Editing a nanobody against a DUF995 domain-containing protein

The target, a DUF995 domain-containing protein from Paracoccaceae, had this sequence: MRYFCAVLAMMAGPAFSDEWAALDGLEVAAALTDRTVDYEGAWQRFNASGTTLYNAGVDSWGTWAVRGSKYCSQWPPNSAWACFDVDLKVDGSAVRFRGQGADVTVGVYRSTQ

The starting binder, a nanobody of 123 residues, had this sequence: QVQLVETGGGLVQAGGSLRLSCVASGGTSSISVMGWFRQAPGKERDFVAGINTGSGTTYYQDSVKGRFTISRDNAKNTVYLQMNSLKPEDTAVYYCKALSMIGGIIVDRGGVWGRGTLVTVSS

Co-folded model of the target and the binder:
């Protein structure tokens, strides 16, 4: 099964950083919609339609939504939704998705064109 | 400084409709996103809907999709929330929020909040 939300292996145990701001639901929606982020060996686009495209060499399509203050996504054939807290780097260069335990993934915003 | 004033709250029967307005004033040229939150008694403030004031892109919490519509009038610096098919669980204080986000940067941490307007939906 592919990991499509922001699942790239990050270091265990997230470091506390005052460089990151935790986002509320409006901020998550604004930070992700119509944006593309780069991961190691992959990228992801979050469309206003509620579709999301994850590419790690092959395209994978899912559905995403904001629920409360969280980013949530669902990736066929798996019907389960996974939800993540979202932080925005203070300089605006990256978002960070925090899952259960030490599940932390950073996406760097692709240069705007 | 940006200031936000909500109006349009009130008492309505289940199945009814209300339209909320949020008027922004002050240094409003920096506002790039506006939206609505709600806080029910004993609960945390929760995202409802938002709009990008430049592109017009709208965002909705799943529980309100198809029932609520956010729209804007940029000339009046006003955002509206049309709430249809109201349910008792929509009872809350509704807060307007404005953000400045340029190139993915939150220019004004935490944004600016209005004072809220009470919506009560009776069964």
């Amino acid at each position: 099964m592919r990991y499509f939300c922001a699942v790239l292996a990050m270091m265990a145990g997230p470091a506390f950083s005052d460089e990151w701001a935790a986002l509320d639901g409006l901020e998550v929606a604004a930070a992700l919609t119509d944006r593309t982020v780069d991961y190691e060996g992959a990228w992801q686009r979050f469309n206003a339609s509620g579709t999301t495209l994850y590419n790690a060499g092959v395209d994978s399509w899912g559905t995403w939504a904001v629920r409360g203050s969280k980013y949530c996504s669902q990736w066929p054939p798996n019907s389960a939704w996974a939800c993540f807290d979202v932080d925005l780097k203070v300089d605006g260069s990256a978002v960070r998705f925090r899952g259960q335990g030490a599940d932390v993934t950073v996406g760097v915003y692709r240069s705007t064109q | 400084q940006v200031q936000l004033v909500e109006t349009g709250g009130g008492l309505v029967q289940a199945g009814g409709s209300l339209r909320l307005s949020c008027v922004a004033s002050g240094g409003t040229s920096s506002i790039s996103v506006m939206g609505w939150f709600r806080q029910a008694p004993g609960k945390e403030r929760d995202f409802v809907a938002g709009i990008n004031t430049g592109s017009g892109t709208t965002y909705y919490q799943d529980s309100v999709k198809g029932r609520f519509t956010i729209s804007r009038d940029n000339a009046k610096n006003t955002v509206y929330l049309q709430m249809n098919s109201l349910k008792p669980e929509d009872t809350a204080v509704y807060y307007c929020k404005a953000l400045s986000m340029i190139g993915g940067i939150i220019v004004d941490r935490g944004g600016v909040w209005g004072r809220g307007t009470l919506v009560t939906v009776s069964s």

The site centred on a target helix running from Gly25 to Ala31, with Asp24 just before it and Arg35, Val66, Arg67 and Leu88 on nearby strands. The nanobody met it with its framework and all three CDR loops. Numbering is sequential along each chain rather than by an antibody scheme. All structures and binding effects were computed, and only experiments could confirm them.

The first variant changed lysine 97 to tyrosine and arginine 109 to glycine, both in CDR3. Lys97 had formed salt bridges with target Asp24 and Glu27 and lain against Leu26, while Arg109 only grazed Val90. The variant was predicted to bind far worse than the starting design, and no reliable pose emerged. Losing the positive charge beside two acids was a likely cause.

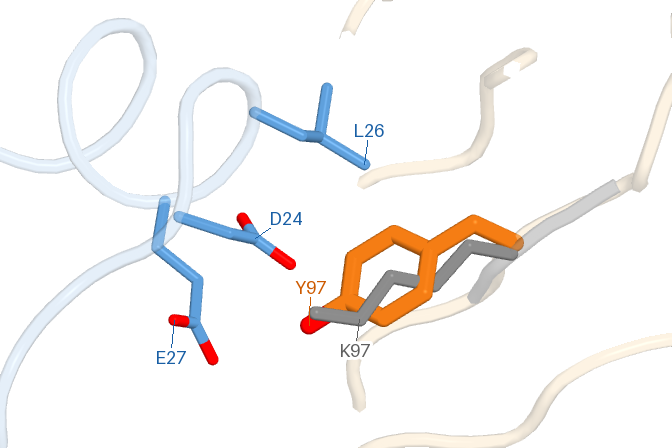
Lysine 97 to tyrosine, overlaid on the earlier pose by target Asp24, Leu26 and Glu27, with the old side chain gray, the new one orange and target residues blue. Throughout, dashed lines are the polar contacts of just the one model drawn; the text goes by what most predictions agree on, which may be fewer bonds.

Next came valine 33 to glutamate in CDR1 and leucine 99 to asparagine in CDR3. Both old residues had rested on target Leu26, with Val33 also reaching Ala30 and Leu99 reaching Glu27. Predicted binding was far worse, with no dependable placement. Polar groups probably suited this largely nonpolar patch poorly.

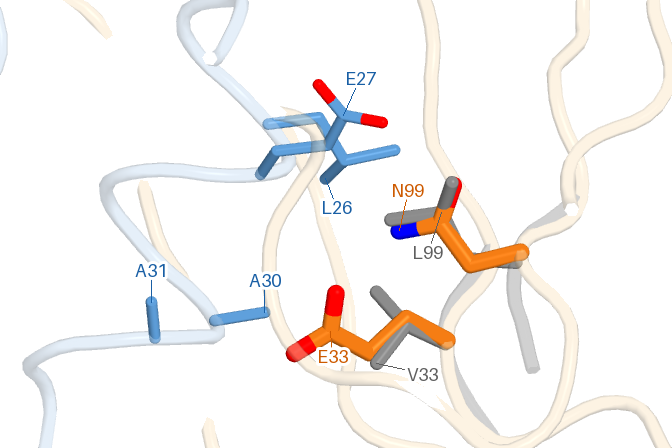
Valine 33 to glutamate and leucine 99 to asparagine, overlaid on the earlier pose by target Leu26, Glu27, Ala30 and Ala31.

Glycine 35 to alanine was paired with isoleucine 106 to serine. Gly35, in CDR1, had just brushed target Leu26, and Ile106, in CDR3, had packed against Glu27 and Leu88. This variant was predicted to bind far worse and had no clear pose. Serine offered less nonpolar surface, and alanine may have crowded Leu26.

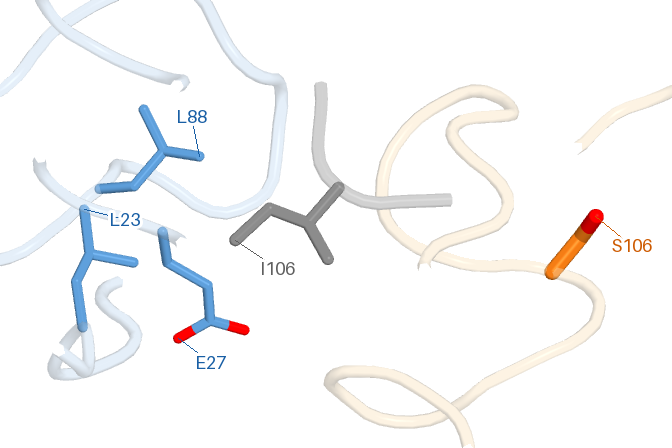
Isoleucine 106 to serine, overlaid on the earlier pose by target Leu23, Glu27 and Leu88.

Valine 33 to methionine and glycine 35 to isoleucine enlarged two residues bordering target Leu26. The prediction was for far worse binding, and the complex was left unresolved. Both side chains were hydrophobic, so size or shape was the likelier problem.

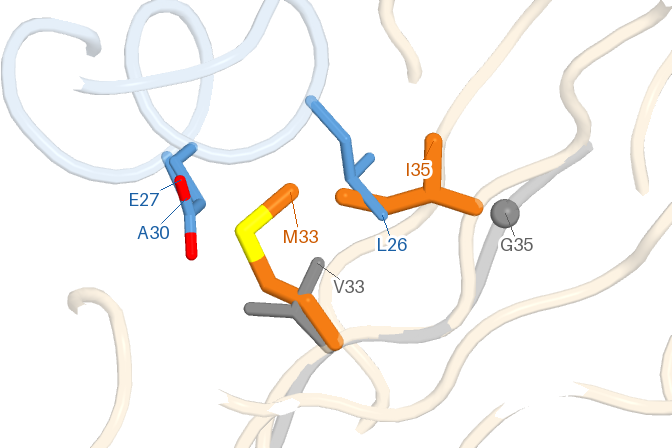
Valine 33 to methionine and glycine 35 to isoleucine, overlaid on the earlier pose by target Leu26, Glu27 and Ala30.

Another variant combined glycine 35 to phenylalanine, beside target Leu26, with glycine 104 to isoleucine. Gly104, in CDR3, had lightly touched target Arg35, Leu88 and Gly92. It was predicted to bind far worse, without a trustworthy pose. Either site may have lacked room for a bulky side chain.

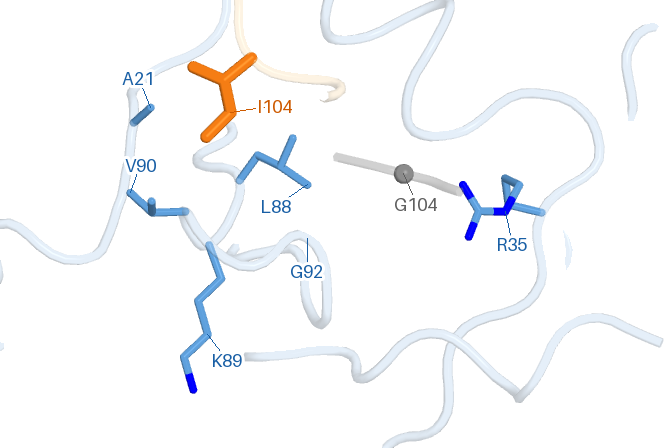
Glycine 104 to isoleucine, overlaid on the earlier pose by target Ala21, Arg35, Leu88, Val90 and Gly92.

Glycine 103 to isoleucine and isoleucine 105 to proline both fell in CDR3, where Gly103 had skimmed target Arg35 and Gly92 and Ile105 had leaned on Gly92. The pair was predicted to bind worse. The new residues made only glancing contacts, and binder Ile106 lost its packing on target Glu27, suggesting a less favorable loop shape.

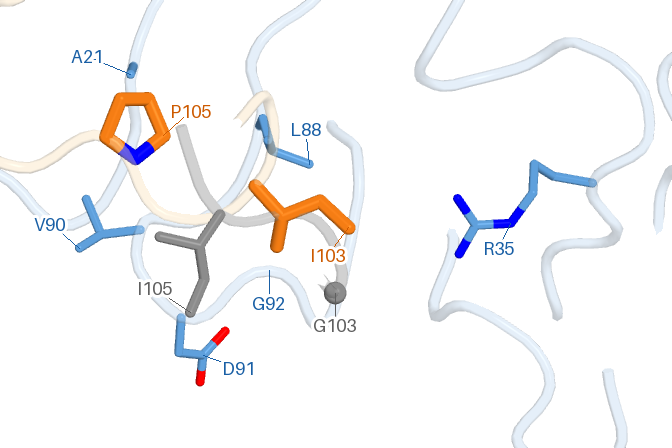
Glycine 103 to isoleucine and isoleucine 105 to proline near target Arg35, Leu88, Val90 and Gly92, with the old binder overlaid on the new pose.

Glycine 35 to tyrosine, by target Leu26, accompanied tyrosine 59 to asparagine. In CDR2, Tyr59 had covered target Ala29, Ala30 and Thr33. Far worse binding was predicted, and no pose could be trusted. Asparagine probably could not replace the broad ring, and tyrosine may not have fitted at position 35.

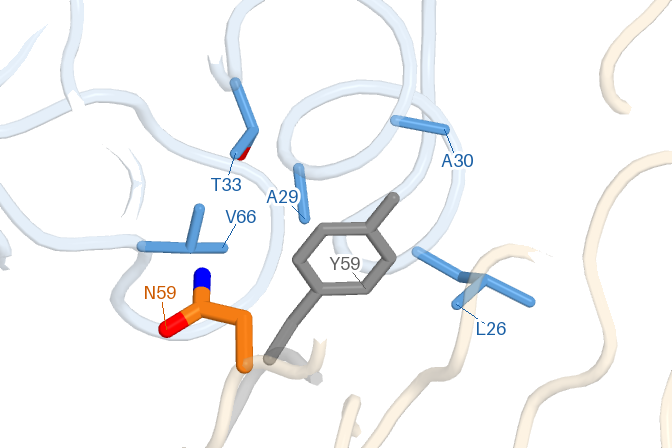
Tyrosine 59 to asparagine, overlaid on the earlier pose by target Leu26, Ala29, Ala30, Thr33 and Val66.

Isoleucine 105 to valine was tried with aspartate 108 to asparagine. Ile105 had lain against target Gly92, whereas Asp108, also in CDR3, had no lasting contact. The variant was predicted to bind better and became the best design so far, carrying both edits forward. Val105 only brushed target Val90, Asp91 and Gly92, and Asn108 made no steady contact. The contacts did not explain the gain, though removing a negative charge may have helped against an acidic site.

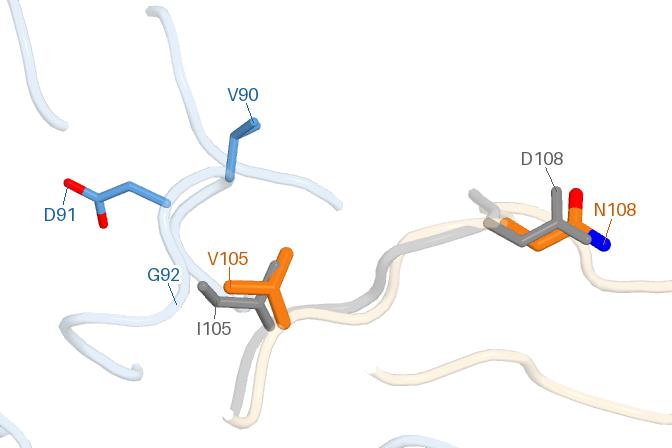
Isoleucine 105 to valine and aspartate 108 to asparagine, with target Val90, Asp91 and Gly92.

On that design, glycine 35 to valine, by target Leu26, was combined with methionine 101 to isoleucine. Met101, in CDR3, had rested on target Ala30. Binding was predicted to be far worse, with no credible pose. Ala, Ile, Phe, Tyr and Val had now all fared badly at binder position 35. This suggested room only for glycine, although each had come with a second edit.

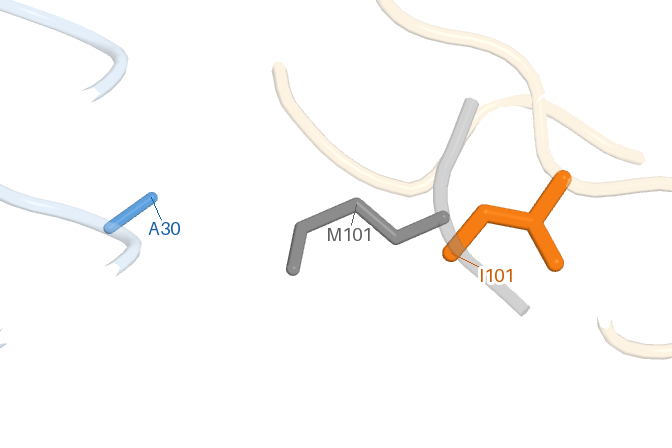
Methionine 101 to isoleucine, overlaid on the earlier pose by target Ala30.

Leucine 99 to phenylalanine came with glycine 110 to proline in CDR3. Leu99 had packed against target Leu26 and Glu27, and Gly110 had grazed Glu27. The variant was predicted to bind about as well as the best design so far and was not kept. Phe99 preserved both contacts, while Pro110 had no steady one. Position 99 apparently accepted a larger hydrophobic group.

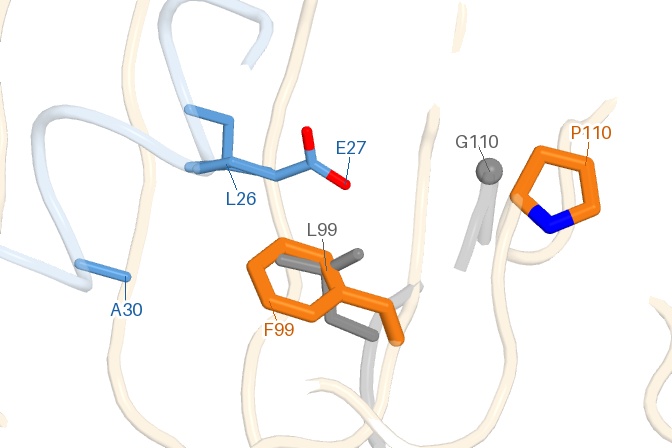
Leucine 99 to phenylalanine and glycine 110 to proline, with target Leu26, Glu27 and Ala30.

The next edits were methionine 34 to valine in CDR1 and arginine 109 to leucine. Met34 had scarcely met target Leu26, and Arg109 by then lay against Ala21. Predicted binding was better, and both edits entered the best design so far. Val34 remained peripheral, but Leu109 packed against target Leu23 and Glu27. The backbones of binder Gly104 and Gly110 gained hydrogen bonds to target Arg35 and Glu27, respectively. Binder Tyr59 lost its packing on target Ala30, as did Ile106 on Leu88. Leucine may have seated CDR3 more snugly, but the two edits were not tested separately.

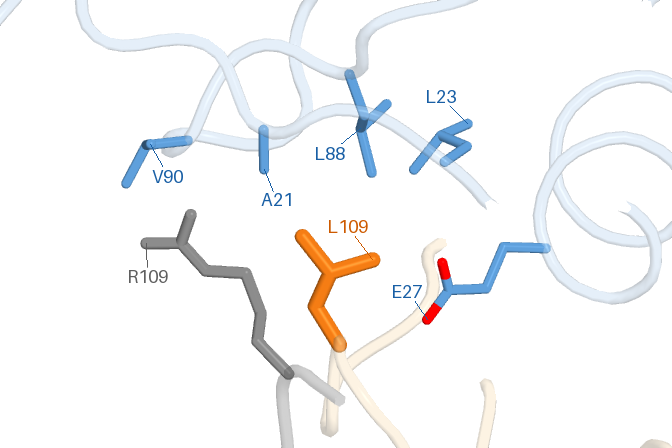
Arginine 109 to leucine, with target Ala21, Leu23, Glu27, Leu88 and Val90.

Leucine 99 to lysine was joined by glycine 111 to histidine in CDR3. Leu99 had sat against target Leu26 and Glu27, and Gly111 had just reached Glu27. The variant was predicted to bind far worse and took a different pose. Lys99 formed a salt bridge with target Asp103, while His111 hydrogen-bonded to Asn78 and Asp103 and packed against Ala82 and Phe84. A charge beside Leu26 may have disfavored the original site, and the new contacts evidently did not compensate.

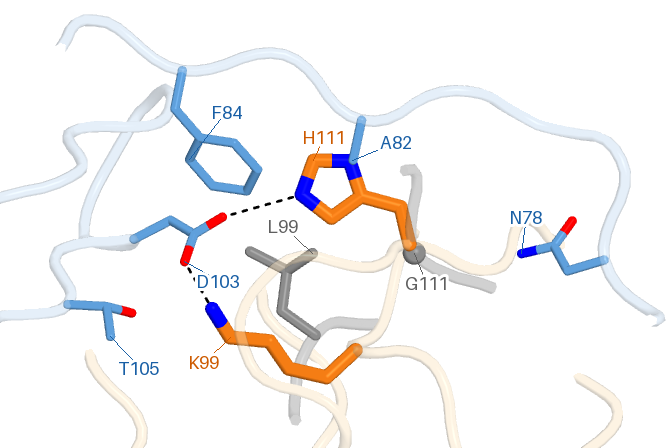
Leucine 99 to lysine and glycine 111 to histidine near target Asn78, Ala82, Phe84 and Asp103, with the old binder overlaid on the new pose.

Threonine 53 to leucine, in CDR2, was tested with methionine 101 to leucine. Thr53 had made no lasting contact, and Met101 had lain on target Ala30. This variant was predicted to bind better and became the best design so far with both edits. Leu53 likewise had no steady contact and Leu101 still met Ala30, leaving the improvement unexplained by contacts.

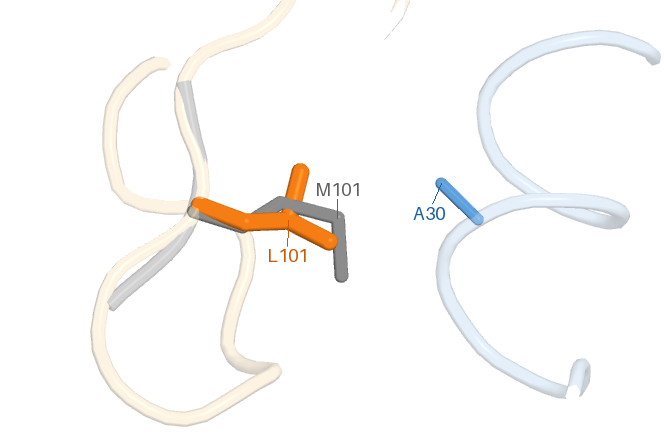
Methionine 101 to leucine, with target Ala30.

Glycine 50 to asparagine and leucine 101 to phenylalanine followed. Gly50, in CDR2, had skimmed target Leu26, and Leu101 had packed against Ala30. The prediction was far worse binding, with no settled pose. Asparagine may have crowded Leu26, or the ring may have fitted poorly over the helix.

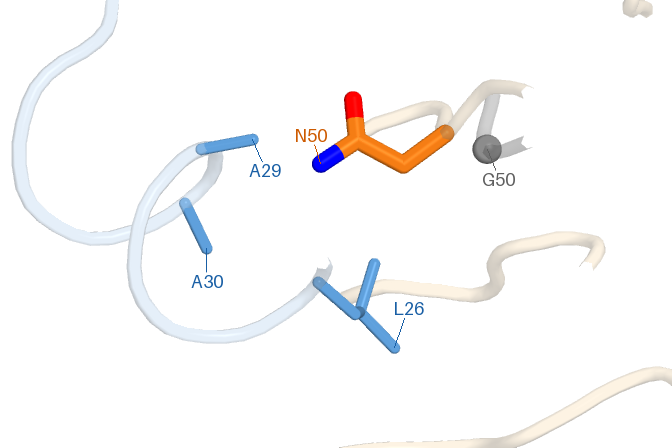
Glycine 50 to asparagine, with target Leu26, Ala29 and Ala30.

Isoleucine 106 to threonine was paired with glycine 110 to leucine. Ile106 had spanned target Glu27, Ala30 and Ala31, and the Gly110 backbone had bonded to Glu27. The variant was predicted to bind far worse. Thr106 moved to target Gly92, and Leu110 had no steady contact. Although the binder's Val105 backbone gained a hydrogen bond to target Arg35, Tyr59 and Gln61 lost theirs to target Thr33 and Val66, and Leu101 left Ala30. Weaker anchoring of CDR3 on the helix probably unsettled the wider interface.

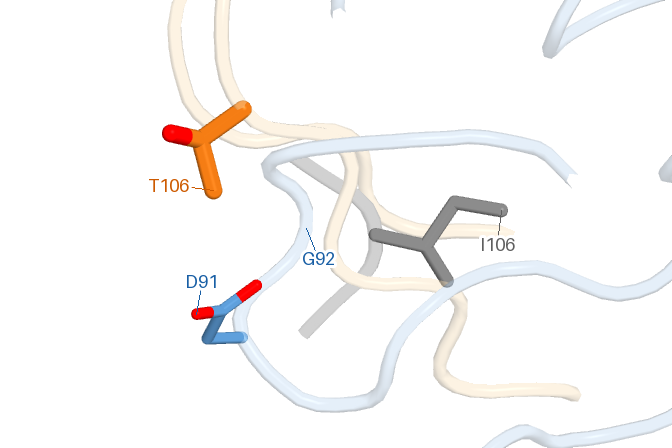
Isoleucine 106 to threonine near target Asp91 and Gly92, with the old binder overlaid on the new pose.

Lysine 97 to arginine came with valine 105 to tryptophan. Lys97 had bridged target Asp24 and Glu27 and touched Leu26, while Val105 grazed Arg35. Binding was predicted to be far worse. Arg97 kept both salt bridges but packed against Glu27 instead of Leu26. Trp105 lay on target Asp91 and Gly92, and Ile106 regained Leu88. However, binder Tyr59 and Gln61 lost the same hydrogen bonds, and Leu101 again left Ala30. Either larger side chain may have shifted the binder.

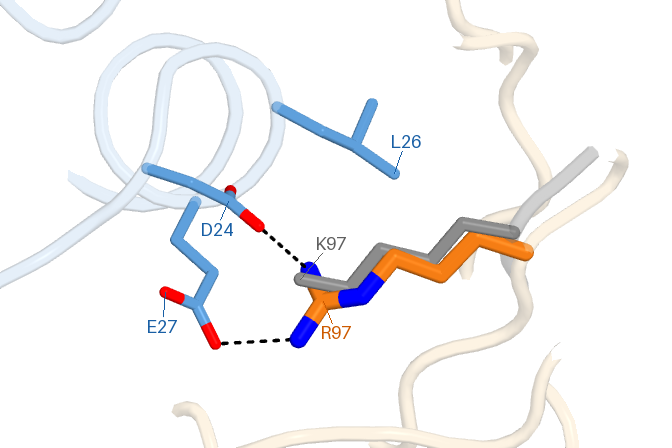
Lysine 97 to arginine, with target Asp24, Leu26 and Glu27.

The best design overall was predicted to bind far better than the start, with a confidently modelled interface. It carried Val34, Leu53, Leu101, Val105, Asn108 and Leu109: QVQLVETGGGLVQAGGSLRLSCVASGGTSSISVVGWFRQAPGKERDFVAGINLGSGTTYYQDSVKGRFTISRDNAKNTVYLQMNSLKPEDTAVYYCKALSLIGGVIVNLGGVWGRGTLVTVSS

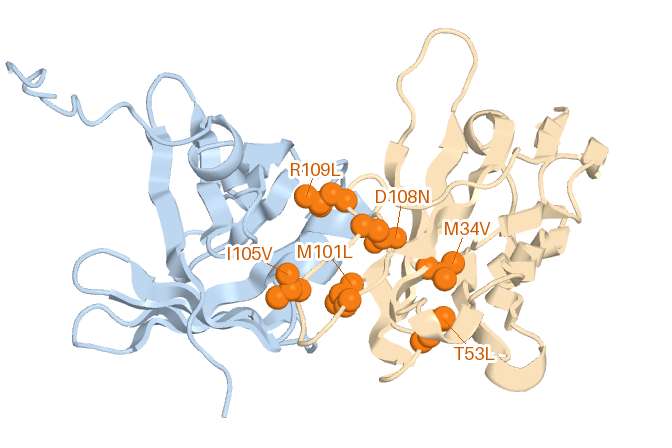
The final complex, with the target pale blue, the binder pale orange and side chains that differ from the start as orange spheres.

The predictions favored a close hydrophobic fit around target Leu26, supplied by binder Val33, Phe37, Phe47 and Leu99, with phenylalanine tolerated at 99. They favored lysine at binder position 97 for target Asp24 and Glu27, and nonpolar Leu101, Ile106 and Leu109 along the helix. Binder Tyr59 covered target Ala29 and bonded to Thr33, Gln61 bonded to the backbone of Val66 and Gly68, and Asp62 paired with Arg67. The backbones of binder Gly104 and Gly110 secured target Arg35 and Glu27.

Because edits came in pairs, the cautions are inferences. The predictions disfavored side chains at binder glycines 35 and 50, polar residues at 33, 99 and 106, replacement of Lys97 or Tyr59, and bulky rings at 101 and 105.